Interviewer: The target is RNA 2',3'-cyclic phosphodiesterase from Caulobacterales, and the binder is a small designed protein.
Target sequence: MLRLFTAIAIPPEIGEGLLSRQHGIEGARWRPLEAFHITLRFIGDVAENVADDLDEALMQIDAPAFDLTLAGVGHFGEGADIHAVWAGVEDSAPLRRLQKANESAARAAELKPETRIYTPHVTLAYLKRAAVPEVGAWIQAHNLLKSPSFPVDRFGLYSSWQTSAGSVYRLEREYLLRG
Starting binder sequence: MSLVDRLSDDEFFFLAELFDEAGLPEGISLLSNLEDEDQAEFAEQFRRLLRNGKGEFEFRNFYFYYNAETGQAYVRQ

Co-folded model of the target and the binder:
Amino acid sequence: MLRLFTAIAIPPEIGEGLLSRQHGIEGARWRPLEAFHITLRFIGDVAENVADDLDEALMQIDAPAFDLTLAGVGHFGEGADIHAVWAGVEDSAPLRRLQKANESAARAAELKPETRIYTPHVTLAYLKRAAVPEVGAWIQAHNLLKSPSFPVDRFGLYSSWQTSAGSVYRLEREYLLRG
Amino acid sequence: MSLVDRLSDDEFFFLAELFDEAGLPEGISLLSNLEDEDQAEFAEQFRRLLRNGKGEFEFRNFYFYYNAETGQAYVRQ
């Protein structure tokens, strides 16, 4: 079984706006367009019967479609330990409800509960030894990011595996939201 | 010597990606705030995991797994 997670895909036209910002930090490992996503729930490596139970629970989610906007940028880590930059997501009650539904589905499949606060984001780069002033300048240049509004009418269960070029993702299942 | 100094670029980026994908982005910072000896121990175990191409270890409530043959790799608490 491959590593699983649930996520919202980023539409290509929205992703192109993110690609245009992927410069100005020396040594950054910028993520490709196909890697952009908003994680709903990390699942991990699970037995086949658990994956089947999860799929069934995810299929039962009855949530309305909604619109999202990406807003702002940020980083993970501080000082010498800054290790990622990301695009943020404008606050969205429908997104929080969908994430909670994904958490409930995971618990129905007997996965460990996630207790941390959900912080949606789209990772744009991983960083090692990035110069703090460069990251700061990048944040300042992009902190007013606001994407066009885009519809979210579905989410997916993805598998991932490691290659020499990083993780590769594959859509395993797709779940429609109410139109 | 910090965690950043103890891991190669590829090892560090792999670790950062594992934590981010697991929804544990604070993991790098938590490890980097450990005493120097604990950071060295973590780096040795993580590097050994990657070099062996298959295995698992637990460190400070983090569980790591890797299997290069299947492409499986993850961290969890």
Structures and outcomes alike are computed: each effect is a structure prediction model's judgement of the interface, and no experiment has confirmed any of them.
The first candidate is p.Pro25Trp, at the start of the binder's helix 2. How does it fare?

Designer: It is predicted to be tolerated, level with the starting design, so the baseline stays as it is. Pro25 packs on the target's Phe76, and its backbone hydrogen-bonds to His83. Trp25 keeps both and adds packing on Thr119 and His121. Elsewhere, though, Phe12 loses its contact with His83 and Leu24 its contact with Arg116. Those losses may offset the larger aromatic surface.

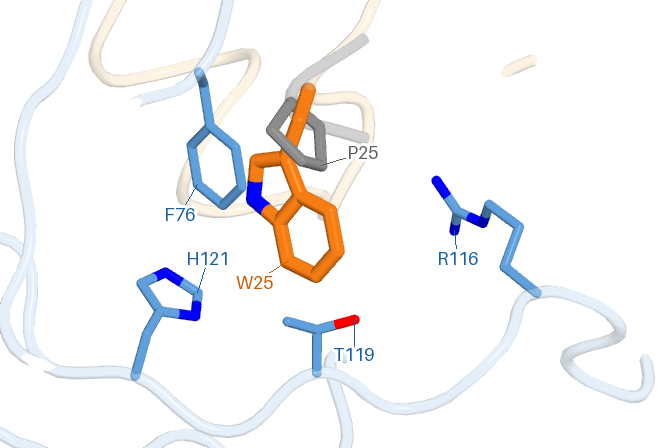
p.Pro25Trp beside the target's Phe76, Arg116, Thr119 and His121, with the old side chain gray, the new one orange and the target's residues blue. Dashes in these pictures mark polar contacts in a single prediction; the text goes by what most predictions agree on, which may be fewer bonds.

Interviewer: Now two substitutions together: p.Phe13Arg in helix 1 and p.Leu24Glu in the loop after it.

Designer: This pair comes out behind in the prediction, and the baseline is kept. Phe13 packs on the target's Arg29, Tyr126, Leu127 and Lys128; Arg13 touches only Arg29, whose charge is the same as its own. Glu24 still packs on Arg116 and gains a salt bridge with it. The likely problem is position 13, where a positive charge replaces an aromatic ring among positive neighbours, but the pair doesn't isolate it.

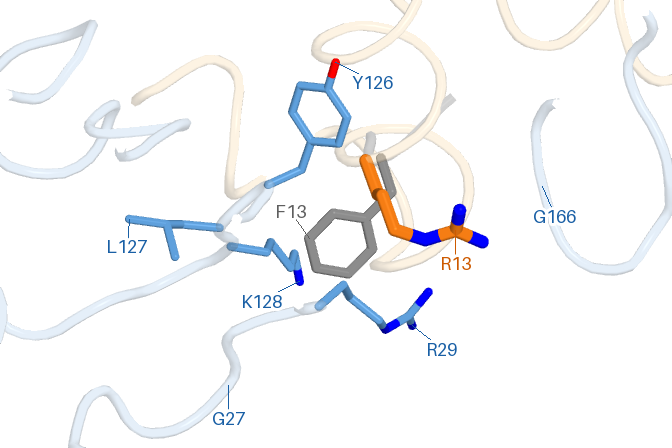
p.Phe13Arg near the target's Gly27, Arg29, Tyr126, Leu127, Lys128 and Gly166.

Interviewer: What about p.Gln72Asn, on strand 3?

Designer: The modelled interaction gets stronger, and Asn72 joins the baseline. Gln72 hydrogen-bonds to Asp45 and to the backbone of Met1, and packs on Met1. Asn72 keeps both hydrogen bonds, adds one to the backbone of Arg3, and packs on Leu2 and Asp45 instead. Asparagine has the same amide group on a shorter chain, which perhaps suits this spot better.

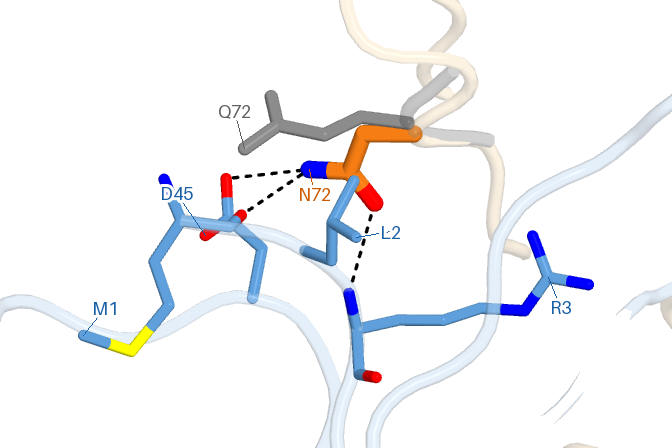
p.Gln72Asn with the target's Met1, Leu2, Arg3 and Asp45.

Interviewer: With Asn72 in place, the next candidate combines p.Phe12Asp and p.Glu17Asp, both in helix 1.

Designer: That is predicted to be badly damaging, and neither substitution is kept. Phe12 packs on the target's His83 and Lys128, while Asp12 reaches only Lys128. Glu17 has a salt bridge with Arg31 and hydrogen bonds to Gln162 and Ser167; the shorter Asp17 loses the salt bridge and the Gln162 bond, though it still bonds to Ser167 and gains Tyr126. Losing the aromatic ring at 12 may matter most, but both changes are in play.

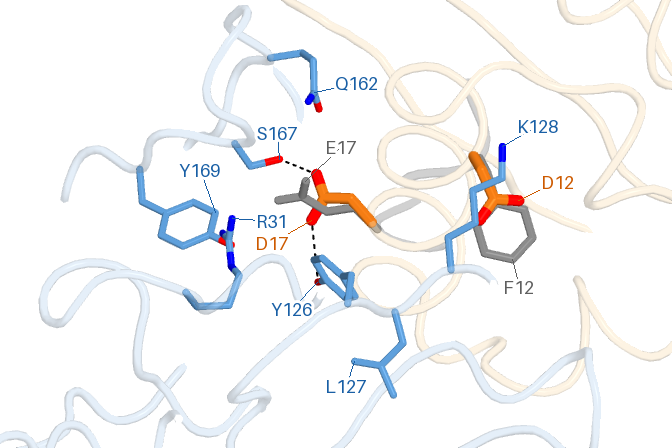
p.Phe12Asp and p.Glu17Asp, with the target's Arg31, Tyr126, Leu127, Lys128, Gln162, Ser167 and Tyr169.

Interviewer: Next is p.Asp9Ser, alone, near the start of helix 1.

Designer: It scores level with the baseline, which doesn't change. Asp9 packs on the target's Lys128 and forms a salt bridge with it; Ser9 has only a marginal contact there. Other binder residues, including Phe12 and Phe13, also touch Lys128, which may be why this charge pair can be spared.

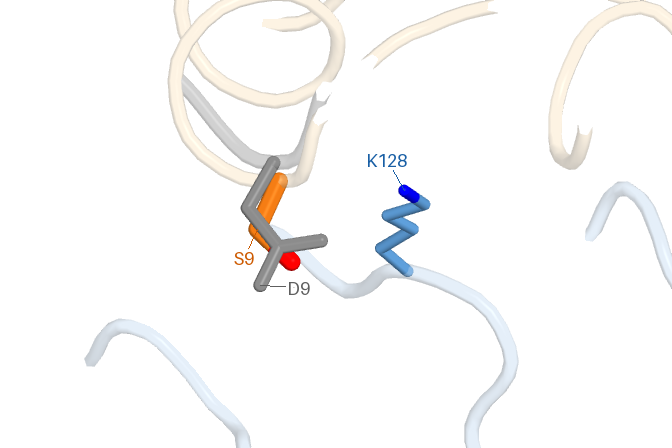
p.Asp9Ser facing the target's Lys128.

Interviewer: Then p.Glu26Ala in helix 2 with p.Gly71Met on strand 3.

Designer: There is no real change in the prediction, so the baseline stands. Glu26 has only a slight contact with the target's Arg116, and Ala26 has no lasting one. Met71 keeps the backbone-to-backbone hydrogen bond with Gln162 and adds packing on Trp161 and Thr163. The contacts don't show why that added packing brings no gain.

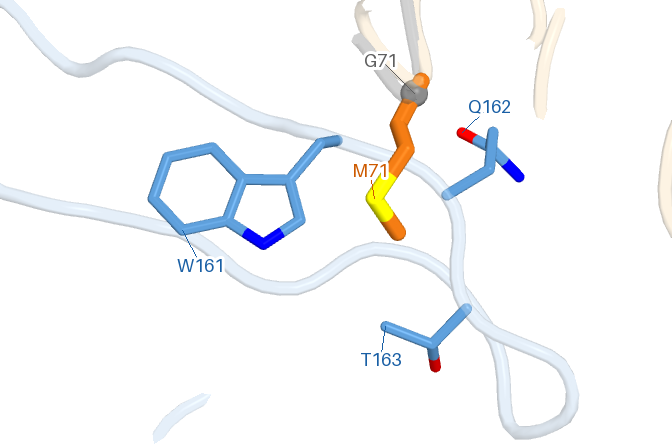
p.Gly71Met alongside the target's Trp161, Gln162 and Thr163.

Interviewer: Two helix 2 substitutions come next: p.Ile28Val and p.Ser32Leu.

Designer: Together they come out ahead in the prediction, and both enter the baseline. Val28 still packs on the target's His83, as Ile28 does. Ser32 hydrogen-bonds to Asp81, whereas Leu32 packs on it. Asn72 loses its bond to the backbone of Arg3 in this model, so the contacts don't fully explain the gain. Leucine's larger nonpolar surface may contribute, but the two effects can't be separated.

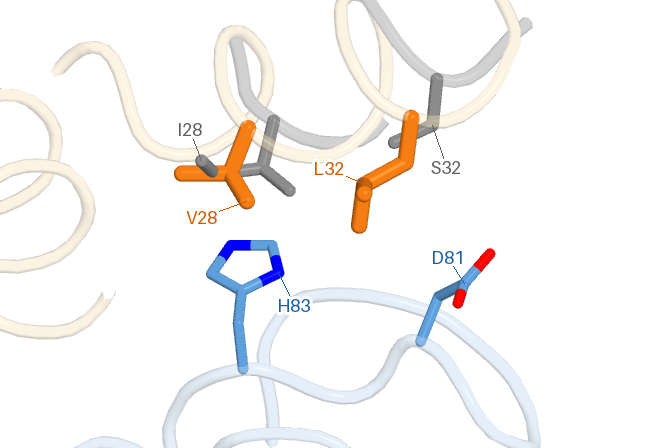
p.Ile28Val and p.Ser32Leu near the target's Asp81 and His83.

Interviewer: On that new baseline, p.Phe12Glu is paired with p.Pro25Gln.

Designer: The pair is a much poorer predicted binder and is dropped. Glu12 keeps the contact with the target's Lys128 but loses His83. Gln25 retains everything Pro25 has: packing on Phe76 and the backbone hydrogen bond to His83. Suspicion therefore falls on position 12, where a charged chain again replaces an aromatic ring, though Gln25 isn't cleared by a test of its own.

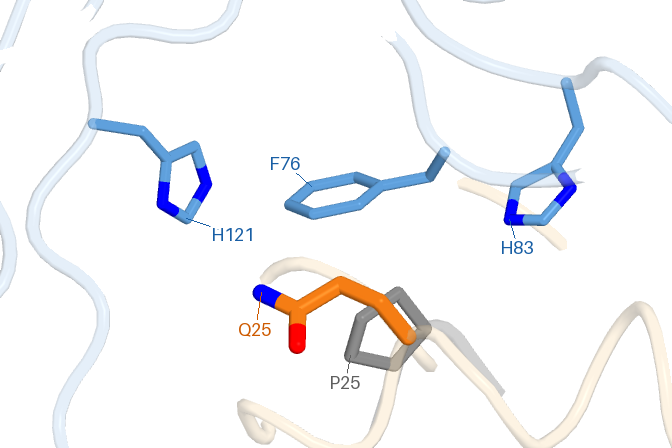
p.Pro25Gln by the target's Phe76, His83 and His121.

Interviewer: Position 25 returns as p.Pro25Lys, joined by p.Asn72Asp.

Designer: This candidate scores below the baseline, which is retained. Lys25 still packs on the target's Phe76, but a hydrogen bond to Thr119 replaces the backbone bond to His83. Asn72 hydrogen-bonds to Asp45; Asp72 instead puts a second negative charge close to it. That repulsion is a plausible cause, without ruling out a cost from Lys25.

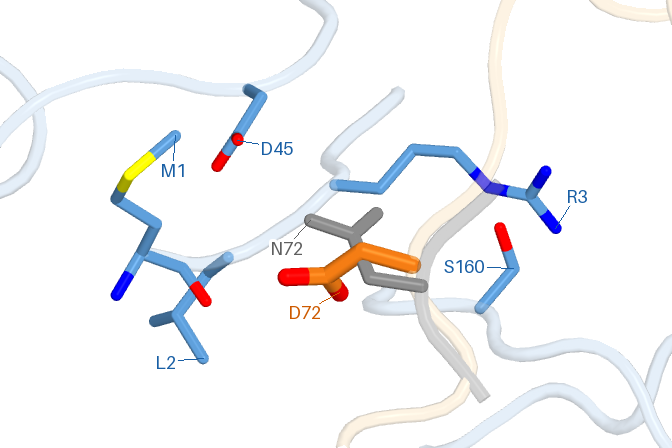
p.Asn72Asp, from the candidate with p.Pro25Lys, near the target's Met1, Leu2, Arg3, Asp45 and Ser160.

Interviewer: And p.Asn72Asp with a different partner, p.Ser8Tyr in the loop before helix 1?

Designer: The modelled interaction gets weaker again, and the baseline keeps Ser8 and Asn72. Tyr8 touches the target's Lys128 as faintly as Ser8 does, so its extra size gains no clear contact. Asp72 again sits close to Asp45 with the same charge. Repulsion there would fit both candidates, but p.Asn72Asp hasn't been tried alone.

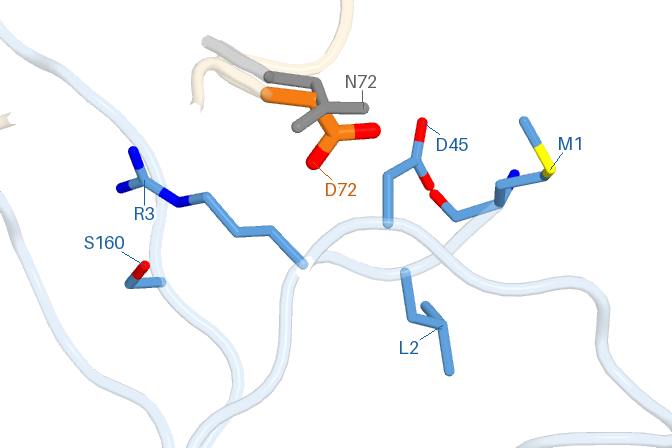
p.Asn72Asp, from the candidate with p.Ser8Tyr, near the target's Met1, Leu2, Arg3, Asp45 and Ser160.

Interviewer: Now p.Gly23Glu, in the loop between helices 1 and 2.

Designer: It is predicted to be tolerated, neither gaining nor losing, and isn't adopted. The backbone at 23 keeps its hydrogen bond to the target's Arg116, and the new side chain packs on Thr39. The contacts give no clear reason why this addition counts for so little.

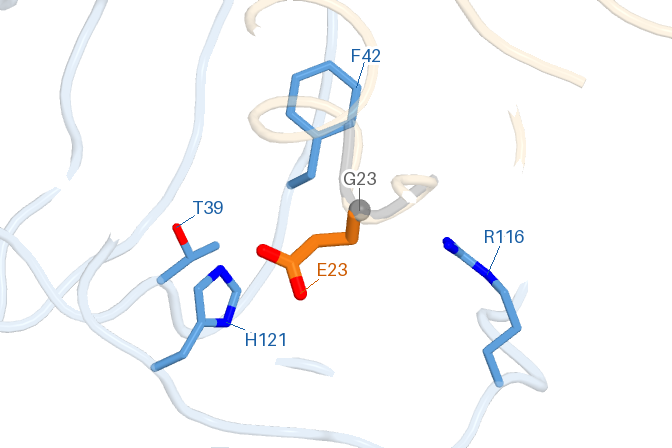
p.Gly23Glu with the target's Thr39, Phe42, Arg116 and His121.

Interviewer: Back in helix 1, p.Asp9Gly is combined with p.Phe13Ala.

Designer: The combination is predicted to be damaging, so both original residues stay. Gly9 gives up the salt bridge with the target's Lys128, though its backbone hydrogen-bonds to Arg29. Ala13 packs only on Arg29, losing Tyr126, Leu127 and Lys128. Since p.Asp9Ser made no difference earlier, the lost aromatic bulk at 13 is the likelier cause, but glycine isn't serine and the pair leaves doubt.

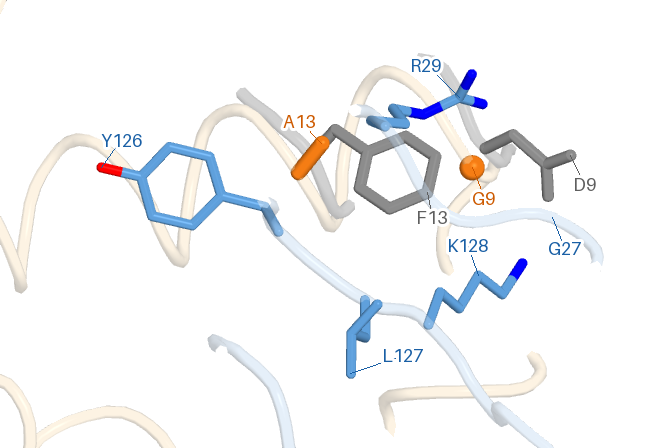
p.Asp9Gly and p.Phe13Ala around the target's Gly27, Arg29, Tyr126, Leu127 and Lys128.

Interviewer: What if position 12 stays nonpolar, with p.Phe12Leu, alongside p.Glu26Asp?

Designer: It still falls far below the baseline and is rejected. Leu12 packs on the target's Lys128 but not on His83. Asp26 loses the slight contact Glu26 has with Arg116. Leucine is nonpolar but lacks the ring, so aromaticity may be what counts at 12, with the caveat that position 26 changed too.

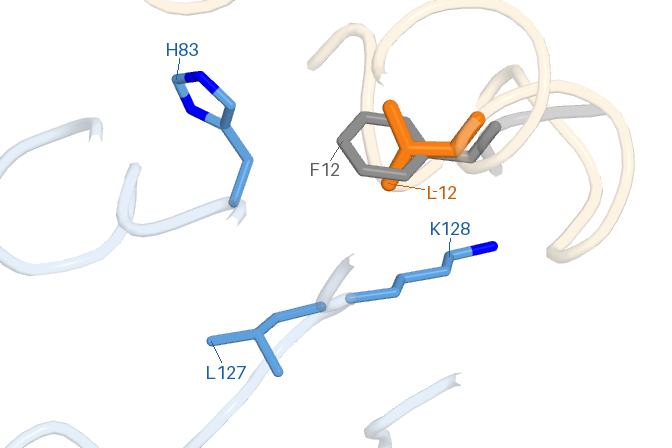
p.Phe12Leu near the target's His83, Leu127 and Lys128.

Interviewer: And p.Phe12Leu with p.Asp9Thr instead?

Designer: That is a poorer predicted binder as well, and the baseline holds. Leu12 again misses the target's His83, while Thr9 gives up the salt bridge with Lys128 for a marginal contact. Ser2 gains a hydrogen bond to Arg129, evidently not enough to compensate. The lost ring at 12 remains the likeliest reason, though not an isolated one.

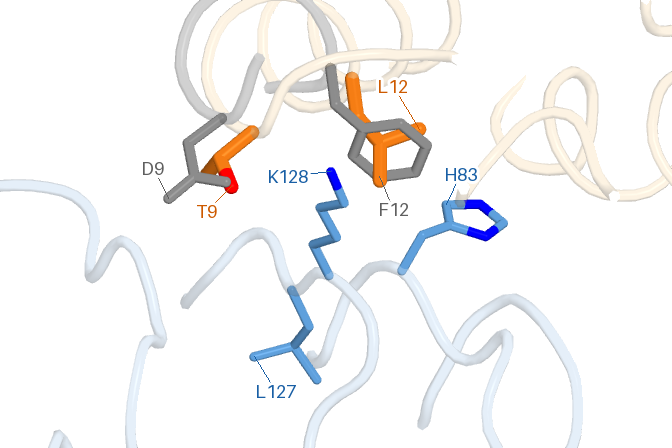
p.Asp9Thr and p.Phe12Leu near the target's His83, Leu127 and Lys128.

Interviewer: Position 72 comes up once more, alone: p.Asn72Arg.

Designer: It comes out behind, and Asn72 stays. Arg72 forms a salt bridge with the target's Asp45 and packs on Met1, so the contacts alone don't explain the loss. Perhaps the much larger side chain fits less well here.

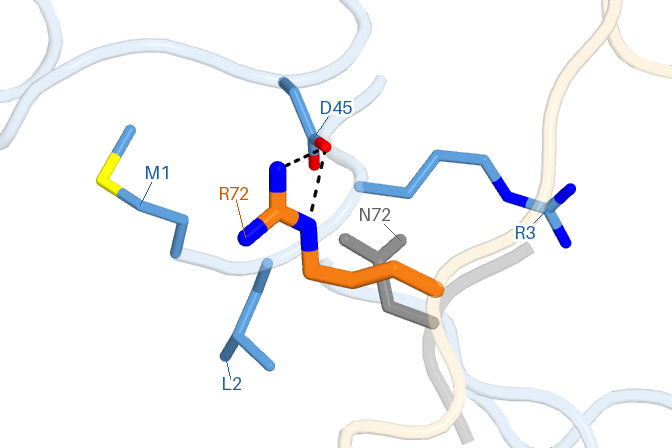
p.Asn72Arg with the target's Met1, Leu2, Arg3 and Asp45.

Interviewer: In the middle of helix 1, what does p.Ala16Asn do?

Designer: It weakens the modelled interaction and isn't carried forward. Ala16 simply packs on the target's Tyr126. Asn16 packs on Tyr126 and His83 and hydrogen-bonds to His83 and to the backbone of Leu127, yet Phe12 loses its contact with His83. One possible reading is that a polar group is costly at this packed spot, despite its new bonds.

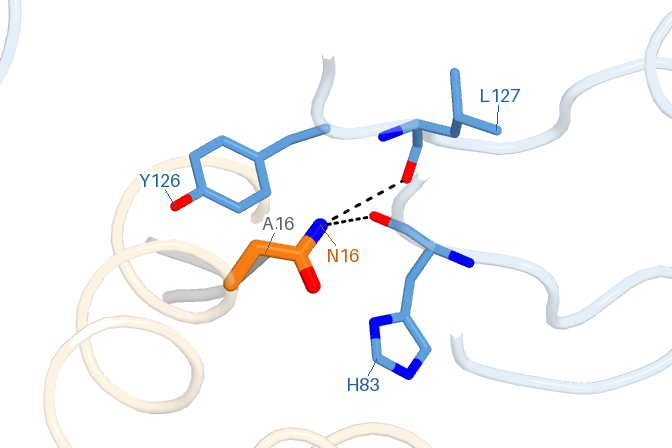
p.Ala16Asn among the target's His83, Tyr126 and Leu127.

Interviewer: Then p.Ala16Val, together with p.Glu17Asn.

Designer: This one is predicted to be tolerated, with no advantage, so the baseline is unchanged. Val16 packs on the target's His83 and Tyr126, while Phe12 again loses His83. Asn17 lacks the salt bridge with Arg31 but hydrogen-bonds to Tyr126 and Ser167. Nonpolar packing by valine may offset some of the losses, though the pair can't show that.

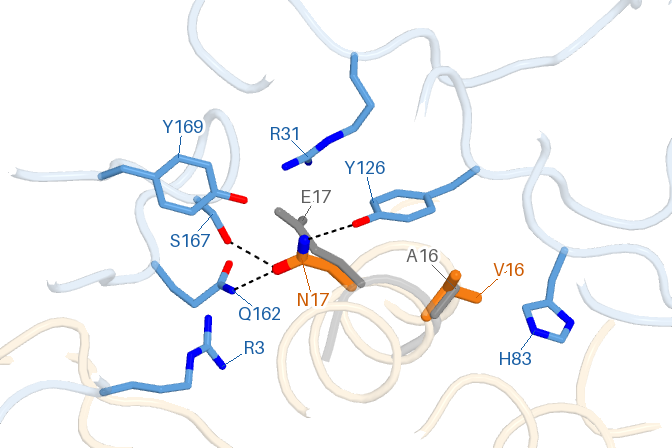
p.Ala16Val and p.Glu17Asn, with the target's Arg3, Arg31, His83, Tyr126, Gln162, Ser167 and Tyr169.

Interviewer: The next pair is p.Gly23Gln in the loop and p.Ser29Asp in helix 2.

Designer: It is predicted to be advantageous, and both substitutions join the baseline. Gln23 packs on the target's Thr39, although the backbone bond to Arg116 is lost. Ser29 has only slight contacts, whereas Asp29 hydrogen-bonds to His83. That new polar contact may help, but neither substitution was tried alone.

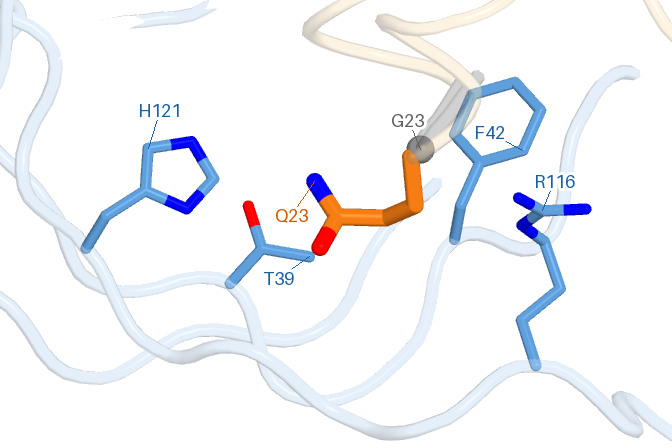
p.Gly23Gln by the target's Thr39, Phe42, Arg116 and His121.

Interviewer: So which design is the overall best?

Designer: It is this last baseline, carrying p.Gln72Asn, p.Ile28Val, p.Ser32Leu, p.Gly23Gln and p.Ser29Asp. It scores far above the starting design in the prediction.
Final binder sequence: MSLVDRLSDDEFFFLAELFDEAQLPEGVDLLLNLEDEDQAEFAEQFRRLLRNGKGEFEFRNFYFYYNAETGNAYVRQ

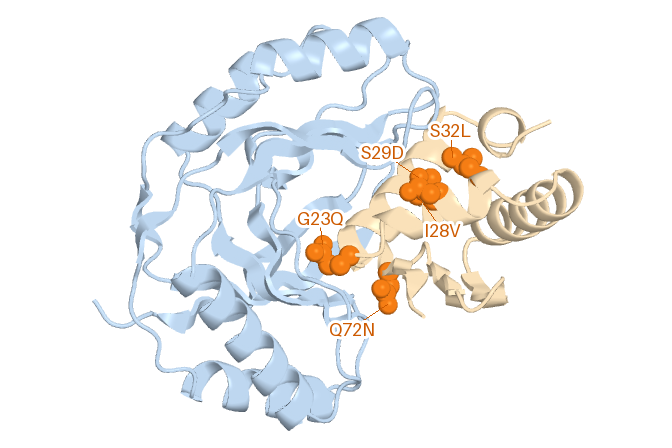
The whole final complex, with the target pale blue, the binder pale orange and the side chains that differ from the start shown as orange spheres.

Interviewer: What does this target want from a binder?

Designer: The predictions favor aromatic side chains at 12 and 13 in helix 1. Phe12 reaches the target's His83 and Lys128; Phe13 covers Arg29, Tyr126, Leu127 and Lys128. Every candidate that replaced either one fell behind, whether with a charged residue or a smaller nonpolar one, though always alongside another change.

At 16, small or modest nonpolar residues look safer than asparagine. At 72, a short, neutral amide is favored near Asp45: glutamine and arginine score lower, and aspartate does so in both pairs that include it. Helix 2 does well with Val28, Asp29 and Leu32 facing His83 and Asp81, but those gains came in pairs, so individual credit is unsettled.

Some positions are more forgiving. Asp9 can become serine without a predicted cost, and Pro25 can become tryptophan. Position 23 accepts glutamate, and glutamine is part of a winning pair.

The main things to avoid are losing the rings at 12 and 13, adding positive charge beside Arg29, and adding negative charge beside Asp45. Nor is a new contact enough by itself: Arg72 gains a salt bridge and Asn16 gains hydrogen bonds, yet both score lower.